Researcher: The binder covers a mostly helical, acidic surface with histidine and tyrosine rings among its carboxylates. The target is a self-protective colicin-like immunity protein from Paenibacillaceae, and the binder is an antibody Fv.

Target sequence: MGERSPKDRLYWLLQLLKNNQINLSVFCDEFHITYDHDLEYDSLTAEEDKLFEELARTASRFSENADDHFMYPNVYTTSEEILKITSNIFNKLNIV

Starting design: VH: QVQLQQSGPRLVRPSQTLSLTCAISGDSINASKTYWSWIRQSPSRGLEWLGRTIVSTKIRNKYAVSVESRITVNPDTSRNQFTLQLNSVTPEDTALYYCARRSLDGNSRGVFDYWGQGTLVTVSS VL: QSALTQPASVSGSPGQSITISCTGTSSDVGLGKYVHWYQQHPDKAPKVLLYEVSKRPSGVSSRFSGSKSGNTASLTISGLQAEDQADYHCQSYDRILIYVFGGGTKLTVL

Co-folded model of the target and the binder:
């Protein structure tokens, strides 16, 4: 983990998710933290930036906790929203 | 050597806009590896992060949900400074306001390593 | 109220060791996220004391140490000195609040 660049870490997290090797909540947290707090944005292509920005924004508000959704309606994102966005990314960036 | 110098009004009336400026010396606002934040401190809520900007190929902002509808952080690369605007203030916005830096480089990665001197802003009728 | 819970105050005598706790939830402190500590003397801005749970920046005394277990991070100050009298804040990460801070602990050296 400490050897990967932030960009390589984003791709690695996507691969783990596609292959069902990471919990969705952990994925969202690690992806968002890497994109919003560790990434040098000039390392991304325009397409990568658009796709990763949307995912990071959505992931930052992800929760599977029903109490979060009940207490803060329309603030947290759902599993369905995340899976839809990541499926698009898998196709566009050829995640294996 | 990095210094953050704050300025702005210390008294604001309810429903008006709180505006503060943070001038940067010893660093550049458009360094693309540095996040520039506003944080406030009050007895009832302690330290509270409000939002940040980072200037790269474009300006990228992120705000705390609690103030997202009312806050704007604007970088000014020509003056090497950034501003806070908080609209529709109430007395609950009375606090000591800090600007702060968080750099991707350096030994204290991920922390707020340089802070402004603080500006106590009172929201009162 | 803050998202992270710290005791409001702690006291100790010179030479003693004290510990300040910072308790969050499984979605912040407990999710393996880093915890940072800041020291704040009166009328001054906070200053980084520890980062990434236990790492010390250059210039910070080895008397300051940190640990984390479950949902609780701890700051330990050994060999307490008068200049350690200050407020201490922990900080972690939350999906909604982004950067969350403890309410702060006032340390009094008697």
């Amino acid at each position: 983990m400490g050897e990967r660049s932030p960009k390589d870490r984003l791709y690695w997290l996507l691969q783990l998710l596609k292959n069902n090797q990471i919990n969705l909540s952990v994925f969202c947290d690690e992806f968002h933290i890497t994109y919003d707090h560790d990434l040098e944005y000039d390392s991304l292509t325009a397409e990568e930036d658009k796709l990763f920005e949307e995912l990071a924004r959505t992931a930052s508000r992800f929760s599977e906790n029903a109490d979060d959704h009940f207490m803060y309606p329309n603030v947290y994102t759902t599993s369905e929203e995340i899976l839809k966005i990541t499926s698009n990314i898998f196709n566009k960036l050829n995640i294996v | 050597q990095v210094q953050l110098q704050q300025s702005g009004p210390r008294l604001v009336r309810p429903s008006q806009t709180l505006s503060l400026t943070c001038a940067i010396s010893g660093d550049s606002i458009n360094a693309s590896k540095t996040y520039w934040s506003w944080i406030r401190q009050s007895p009832s809520r302690g330290l509270e992060w409000l939002g940040r900007t980072i200037v790269s190929t474009k300006i990228r902002n992120k705000y705390a949900v609690s103030v997202e509808s009312r806050i704007t952080v604007n970088p000014d690369t020509s003056r090497n400074q950034f501003t806070l605007q908080l609209n529709s203030v109430t007395p609950e916005d009375t606090a000591l306001y800090y600007c702060a830096r968080r750099s991707l480089d350096g030994n204290s990665r991920g922390v707020f390593d340089y802070w402004g001197q603080g500006t106590l802003v009172t929201v009162s009728s | 109220q803050s998202a992270l819970t710290q005791p409001a105050s702690v006291s100790g005598s010179p030479g003693q060791s004290i510990t300040i706790s910072c308790t969050g939830t499984s979605s912040d402190v407990g999710l393996g996220k880093y915890v940072h500590w800041y020291q704040q003397h009166p009328d001054k801005a906070p200053k980084v004391l520890l980062y990434e749970v236990s790492k010390r920046p250059s210039g910070v005394s080895s008397r300051f140490s940190g640990s984390k277990s479950g949902n609780t991070a701890s700051l330990t100050i050994s060999g307490l000195q008068a200049e350690d009298q200050a407020d201490y804040h922990c900080q972690s990460y939350d999906r909604i609040l982004i950067y969350v801070f403890g309410g702060g602990t006032k340390l009094t050296v008697l």

Modeller: All structures and binding outcomes here are computational predictions, with no measurements behind them. Numbering runs sequentially along each chain. Binder residues carry VH or VL, and the others belong to the target. Each step starts from the parent, the best design so far.

Researcher: The first step combines VH Thr57Val, VH Arg60Asn and VH Leu104Ile. The threonine grazes Asp42 and the leucine rests on Asp38. The arginine hydrogen-bonds to target Tyr35, lies against Tyr41 and pairs with Asp49. What happens?

Modeller: The predicted effect is negative. No reliable pose emerges, so the new contacts are unknown. Losing the arginine's charge may matter, but no single change can be blamed.

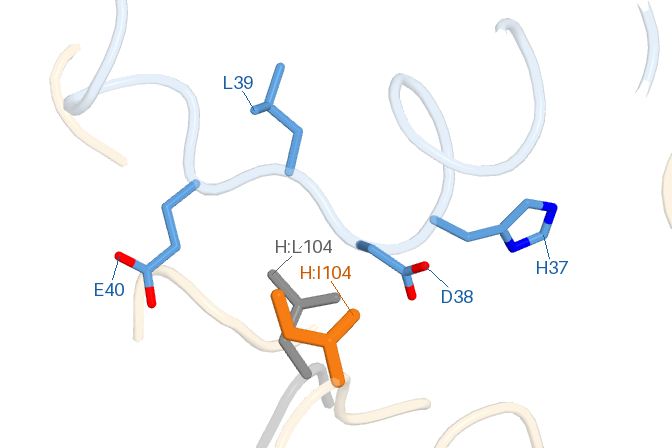
VH Leu104Ile near target Asp38 and Glu40, with the old side chain gray, the new one orange and target residues blue. The close-ups each come from a single predicted structure, whose polar contacts are dashed; the text goes by what most predictions agree on, which may be fewer bonds.

Researcher: What about VH Tyr35Phe in CDR-H1? This tyrosine hydrogen-bonds to the Asp36 backbone and touches Asp36, His37 and Tyr41.

Modeller: The predicted effect is positive, and this becomes the parent. Phenylalanine keeps only the Tyr41 contact, and VH Arg52 loses its bond to the Asp36 backbone. However, VL Leu31 gains Ile33, while VL Tyr34 gains Ile33 and His37. Removing the hydroxyl may let VL settle closer.

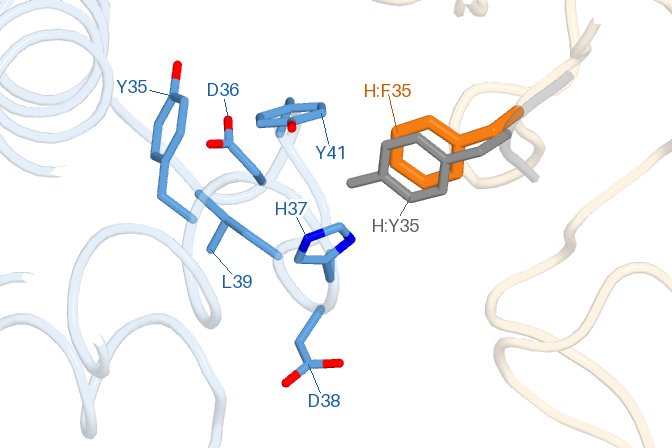
VH Tyr35Phe near target Asp36, His37 and Tyr41.

Researcher: In CDR-L3, VL Tyr99 lies against His37 and hydrogen-bonds to it. How does VL Tyr99Ile fare?

Modeller: It has a strongly negative predicted effect. The binder cannot be placed with confidence, perhaps because isoleucine offers His37 neither a ring nor a hydroxyl.

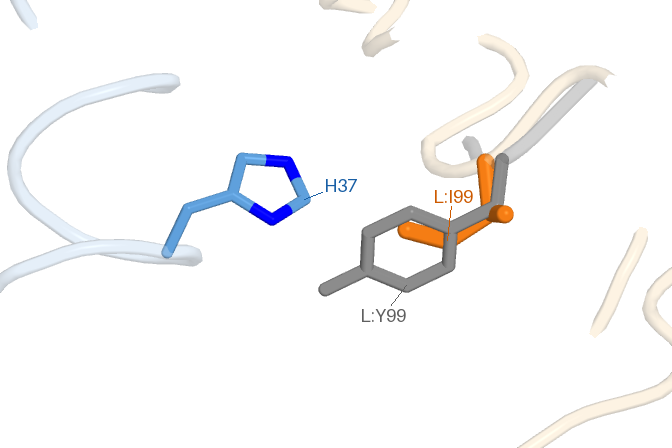
VL Tyr99Ile, laid onto the parent's pose, beside target His37.

Researcher: And VH Ile54Leu, where the CDR-H2 isoleucine sits against Tyr41?

Modeller: The predicted effect is strongly negative. Leucine still meets Tyr41 and VL Arg95 gains contact with Asp29, but VH Ser32 loses its hydrogen bond to Asp42. Isoleucine's branching may position the neighbouring loops, though the contacts hardly explain so large a drop.

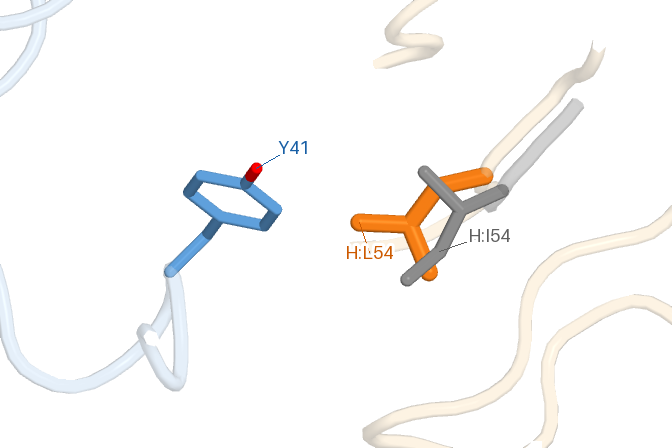
VH Ile54Leu beside target Tyr41.

Researcher: VH Arg109 in CDR-H3 forms a salt bridge with Asp38. What does VH Arg109Asn do?

Modeller: Its predicted effect is negative. The shorter, neutral asparagine finds no lasting contact. VL Lys33 pairs with Asp29, but VL Leu31 and VL Tyr34 leave Ile33, and the VH Ser32 bond goes. Asp38 probably favors a long, positive partner.

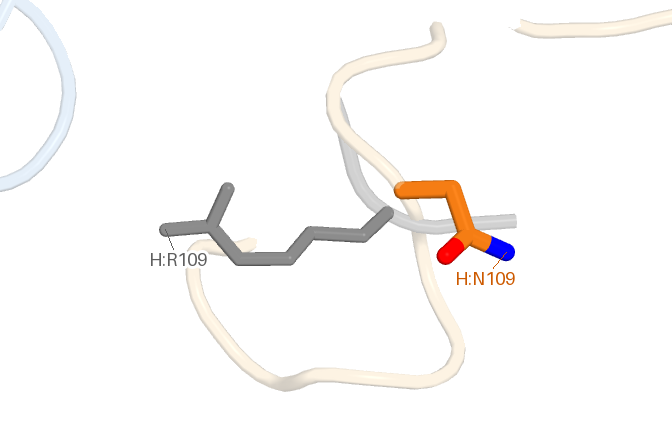
VH Arg109Asn, with the parent laid onto the new pose.

Researcher: Next come VH Lys33Arg, VH Ile54Trp and VH Arg102Gln together. The lysine pairs with Glu40, the isoleucine touches Tyr41, and the arginine hydrogen-bonds to the His37 backbone.

Modeller: Their joint predicted effect is strongly negative, with no dependable pose. Tryptophan could crowd Tyr41, or glutamine could fall short of His37, but these causes cannot be separated.

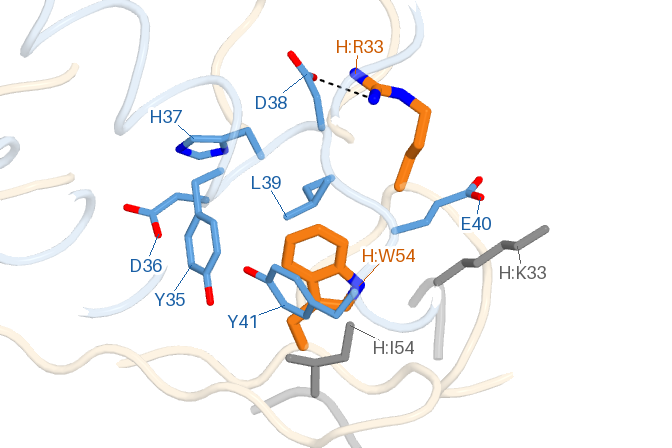
VH Ile54Trp and VH Lys33Arg near target Glu40 and Tyr41.

Researcher: VH Val111 in CDR-H3 has no stable contact with the target. What follows from VH Val111Thr?

Modeller: A negative predicted effect. Threonine makes no stable contact either, yet VH Ser32 releases Asp42, and VL Leu31 and VL Tyr34 release Ile33. A polar group here may disturb the packing that supports the loops.

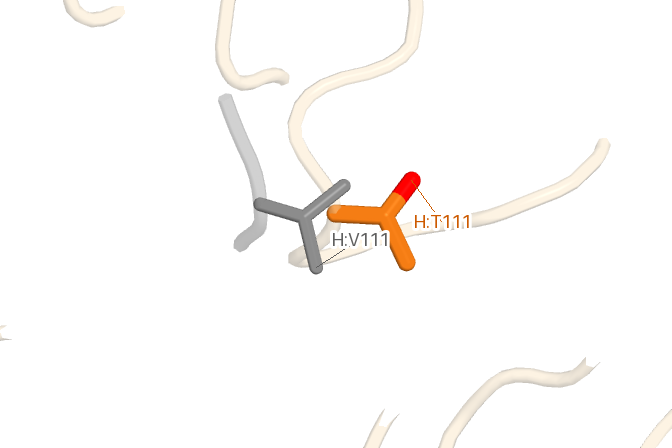
The site of VH Val111Thr.

Researcher: How about VH Thr57Arg, at the CDR-H2 threonine that brushes Asp42?

Modeller: The predicted effect is neutral, so the parent stays. The new residue bonds through its backbone to Asp42 and also hydrogen-bonds to the Leu44 backbone, while VL Tyr93 bonds to His37. Lost packing, of VH Lys62 on Asp36 and VL Tyr34 on His37, may cancel these gains.

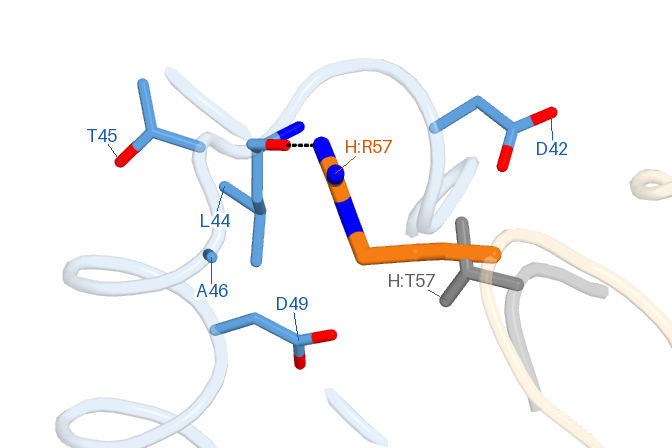
VH Thr57Arg near target Asp42 and Leu44.

Researcher: VH Arg102Leu replaces the CDR-H3 arginine that bonds to the His37 backbone. What is the result?

Modeller: The predicted effect is large and negative, and the pose is unresolved. Leucine's side chain has no hydrogen-bond donor or charge, which probably suits this polar spot poorly.

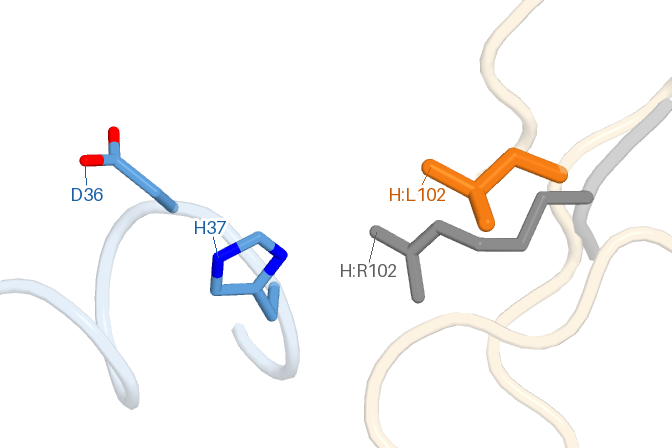
VH Arg102Leu, laid onto the parent's pose, near target Asp36 and His37.

Researcher: In the same loop, VH Leu104 rests on Asp38. What about VH Leu104Ala?

Modeller: Here the predicted effect is negative. Alanine seems too short to keep hold of the target. VH Arg109 gains Ile33 and VL Lys33 gains Asp29, but VH Ser32, VH Phe35 and VH Lys62 all give up contacts.

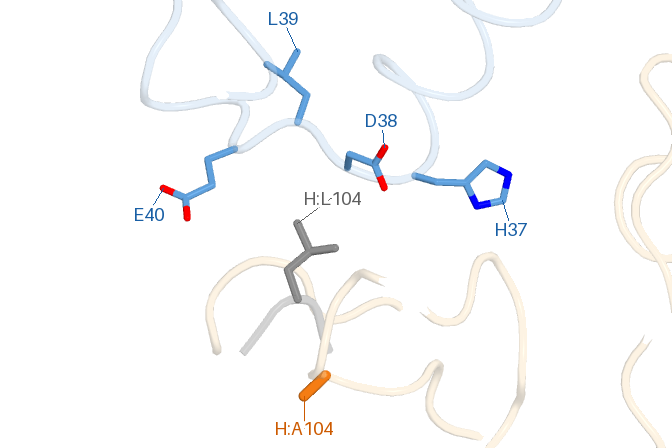
VH Leu104Ala near target Asp38 and Glu40.

Researcher: Another step joins VH Ser56Thr, VL Val35Leu and VL Ile96Pro. The CDR-H2 serine skims Tyr41 and Asp42, the CDR-L1 valine has no steady target contact, and the CDR-L3 isoleucine leans on Tyr76.

Modeller: Together they have a positive predicted effect, and all three carry forward. Threonine packs against Tyr41, leucine stays off the target, and proline just grazes Ser60. VL Lys33 and VL Tyr34 gain Asp38, and VH Arg52 regains the Asp36 backbone, although VL Leu31 leaves Ile33. The added methyl or reshaped VL loops could be responsible, but neither is isolated.

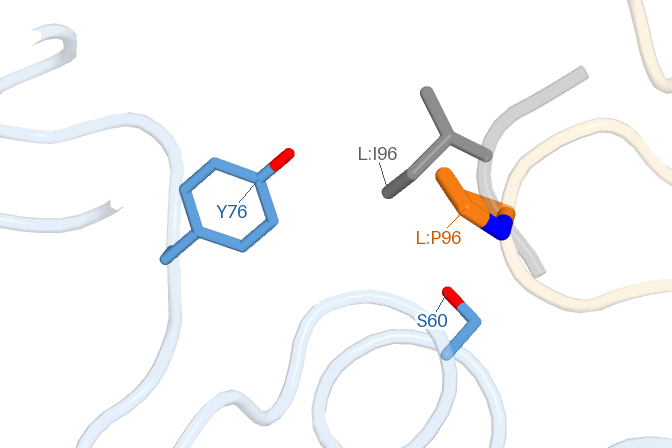
VL Ile96Pro near target Ser60 and Tyr76.

Researcher: VH Arg102 now lies against His37 and bonds to its backbone and side chain. How does VH Arg102Glu compare?

Modeller: The predicted effect is strongly negative. Glutamate scarcely reaches His37, and although VH Arg109 moves against that ring, VH Lys33 and VH Leu104 lose packing. A carboxylate is probably repelled by this acidic surface. The leucine result suggests that arginine's reach and hydrogen bonding matter too.

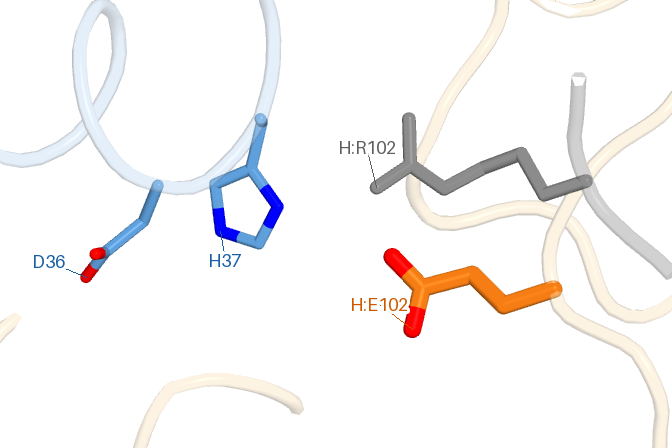
VH Arg102Glu near target Asp36 and His37.

Researcher: And VL Asp94Ala, at a CDR-L3 position with no persistent target contact?

Modeller: Essentially neutral in the prediction, so it is not kept. Alanine also stays clear of the target. VH Val65 gains Val75 while VL Tyr99 loses its packing on His37, possibly an even trade.

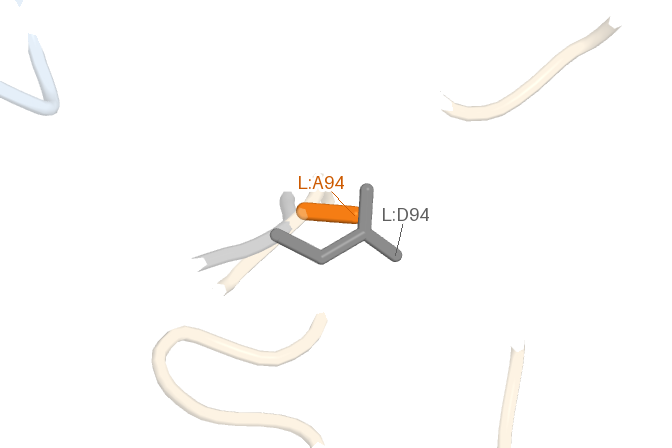
The site of VL Asp94Ala.

Researcher: Nearby, VL Ile98 also lacks a steady target contact. What does VL Ile98Ser bring?

Modeller: A positive predicted effect, making this the parent. Serine only brushes Asp36, but VL Tyr93 now packs against and bonds to that aspartate, and VH Lys62 bonds to His32. Hydrogen bonds from VH Arg52 to the Asp36 backbone and VH Arg60 to target Tyr35 disappear. A small polar residue may give its neighbours room around Asp36.

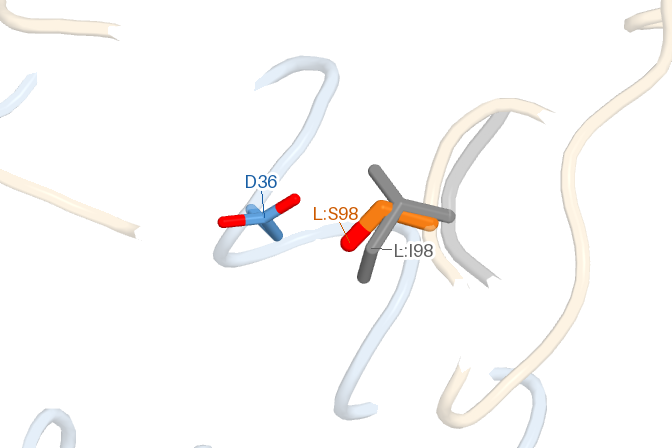
VL Ile98Ser beside target Asp36.

Researcher: In this parent VH Leu104 spans Asp38 and Glu40. What happens with VH Leu104His?

Modeller: The change has a large negative predicted effect. Histidine touches His37 and Asp38 and bonds to the His37 backbone, while VH Arg102 loses its packing there and VH Ser32 releases Asp42. The new ring may compete with the arginine.

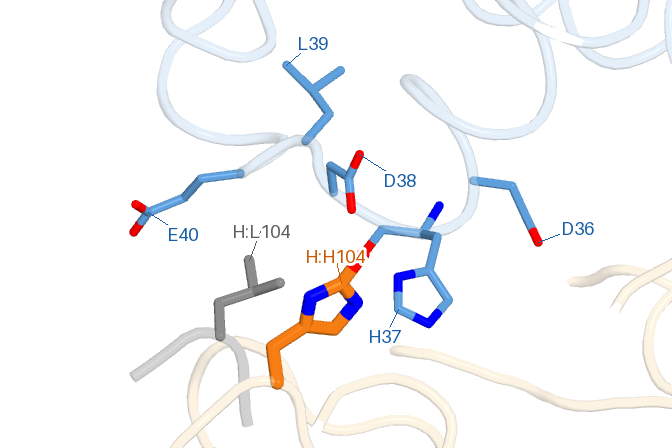
VH Leu104His near target His37, Asp38 and Glu40.

Researcher: Consider VH Lys58Asn, VL Tyr34Lys and VL Pro96His. The CDR-H2 lysine pairs with Glu53, and the proline skims Ser60. The CDR-L1 tyrosine covers Ile33, His37 and Asp38, hydrogen-bonding to the last.

Modeller: For the set, the predicted effect is strongly negative. Asparagine loses Glu53, and the new lysine only pairs with Asp38, which VL Lys33 releases. Histidine gains hydrogen bonds with Ser60 and Arg61 and touches Tyr76. The lost ring and salt bridges may outweigh such gains, though each change's share is unknown.

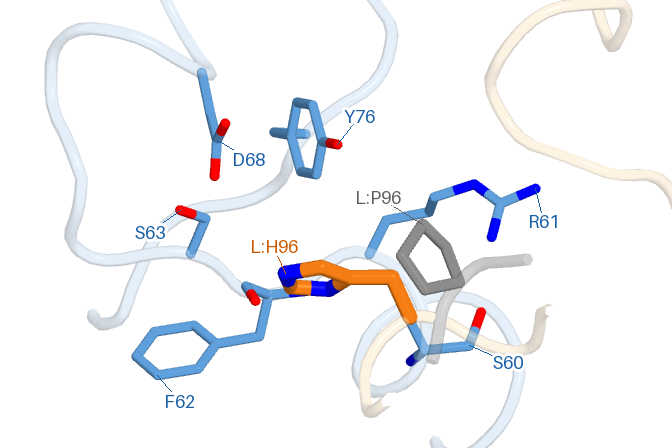
VL Pro96His near target Ser60, Arg61 and Tyr76.

Researcher: What about VH Phe35Lys, VH Arg52His and VL Tyr34Asn? The phenylalanine meets Tyr41, the CDR-H2 arginine pairs with Asp36, and the tyrosine covers Ile33, His37 and Asp38.

Modeller: The combined predicted effect is strongly negative. The binder shifts, with lysine taking up Asp36 while histidine and asparagine hold no steady contact. Removing aromatic packing from both chains is a plausible cause, but so is losing the arginine.

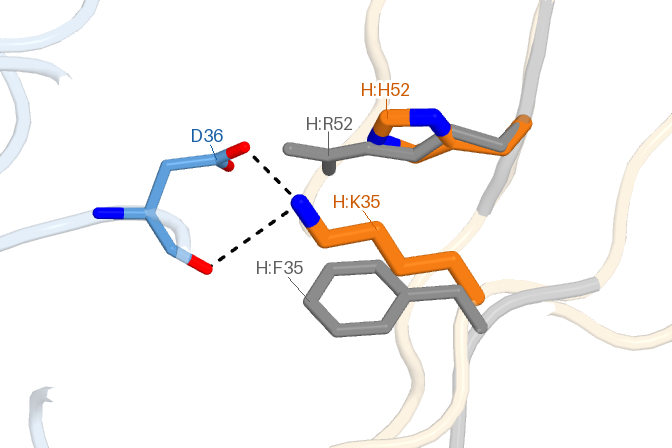
VH Phe35Lys and VH Arg52His near target Asp36, with the parent laid onto the new pose.

Researcher: Which design comes out best overall?

Modeller: The one carrying VH Tyr35Phe, VH Ser56Thr, VL Val35Leu, VL Ile96Pro and VL Ile98Ser. Against the start, the predicted effect is strongly positive, with moderate confidence in the modelled interface.

Final design: VH: QVQLQQSGPRLVRPSQTLSLTCAISGDSINASKTFWSWIRQSPSRGLEWLGRTIVTTKIRNKYAVSVESRITVNPDTSRNQFTLQLNSVTPEDTALYYCARRSLDGNSRGVFDYWGQGTLVTVSS VL: QSALTQPASVSGSPGQSITISCTGTSSDVGLGKYLHWYQQHPDKAPKVLLYEVSKRPSGVSSRFSGSKSGNTASLTISGLQAEDQADYHCQSYDRPLSYVFGGGTKLTVL

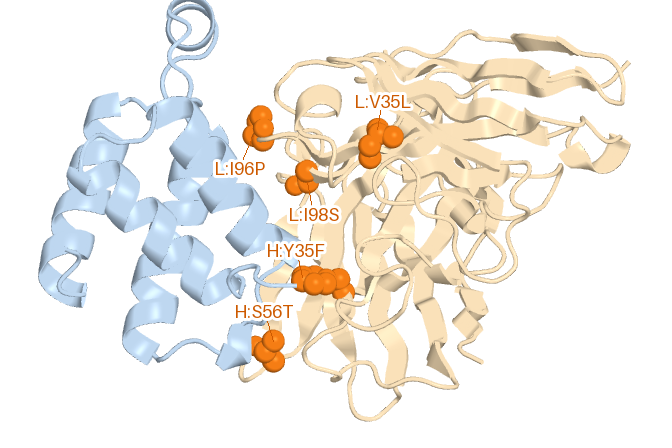
The final complex, with the target pale blue, the binder pale orange and side chains that differ from the start as orange spheres.

Researcher: So what does this target want from a binder?

Modeller: The predictions favor packing around His37 and Tyr41, surrounded by positive charge. At His37 they favor arginine at VH 102 and tyrosine at VL 99, joined by the rings of VL Tyr34 and VL Tyr93. Around Tyr41 they favor phenylalanine at VH 35 and isoleucine at VH 54, with VH Thr56 alongside. Leucine is preferred at VH 104 over Asp38 and Glu40, and a small polar residue at VL 98 near Asp36.

The modelled salt bridges include VH Lys33 with Glu40, VH Arg52 and VH Lys62 with Asp36, VH Lys58 with Glu53, VH Arg60 with Asp49, VL Lys33 with Asp38 and VL Arg95 with Asp29, though none of these residues is changed alone. The predictions also favor keeping VH Arg109 and the nonpolar VH Val111. They disfavor removing or reversing the charge at VH 102, stripping out the central aromatic rings, shrinking VH 104 or making it polar, and even rebranching the side chain at VH 54.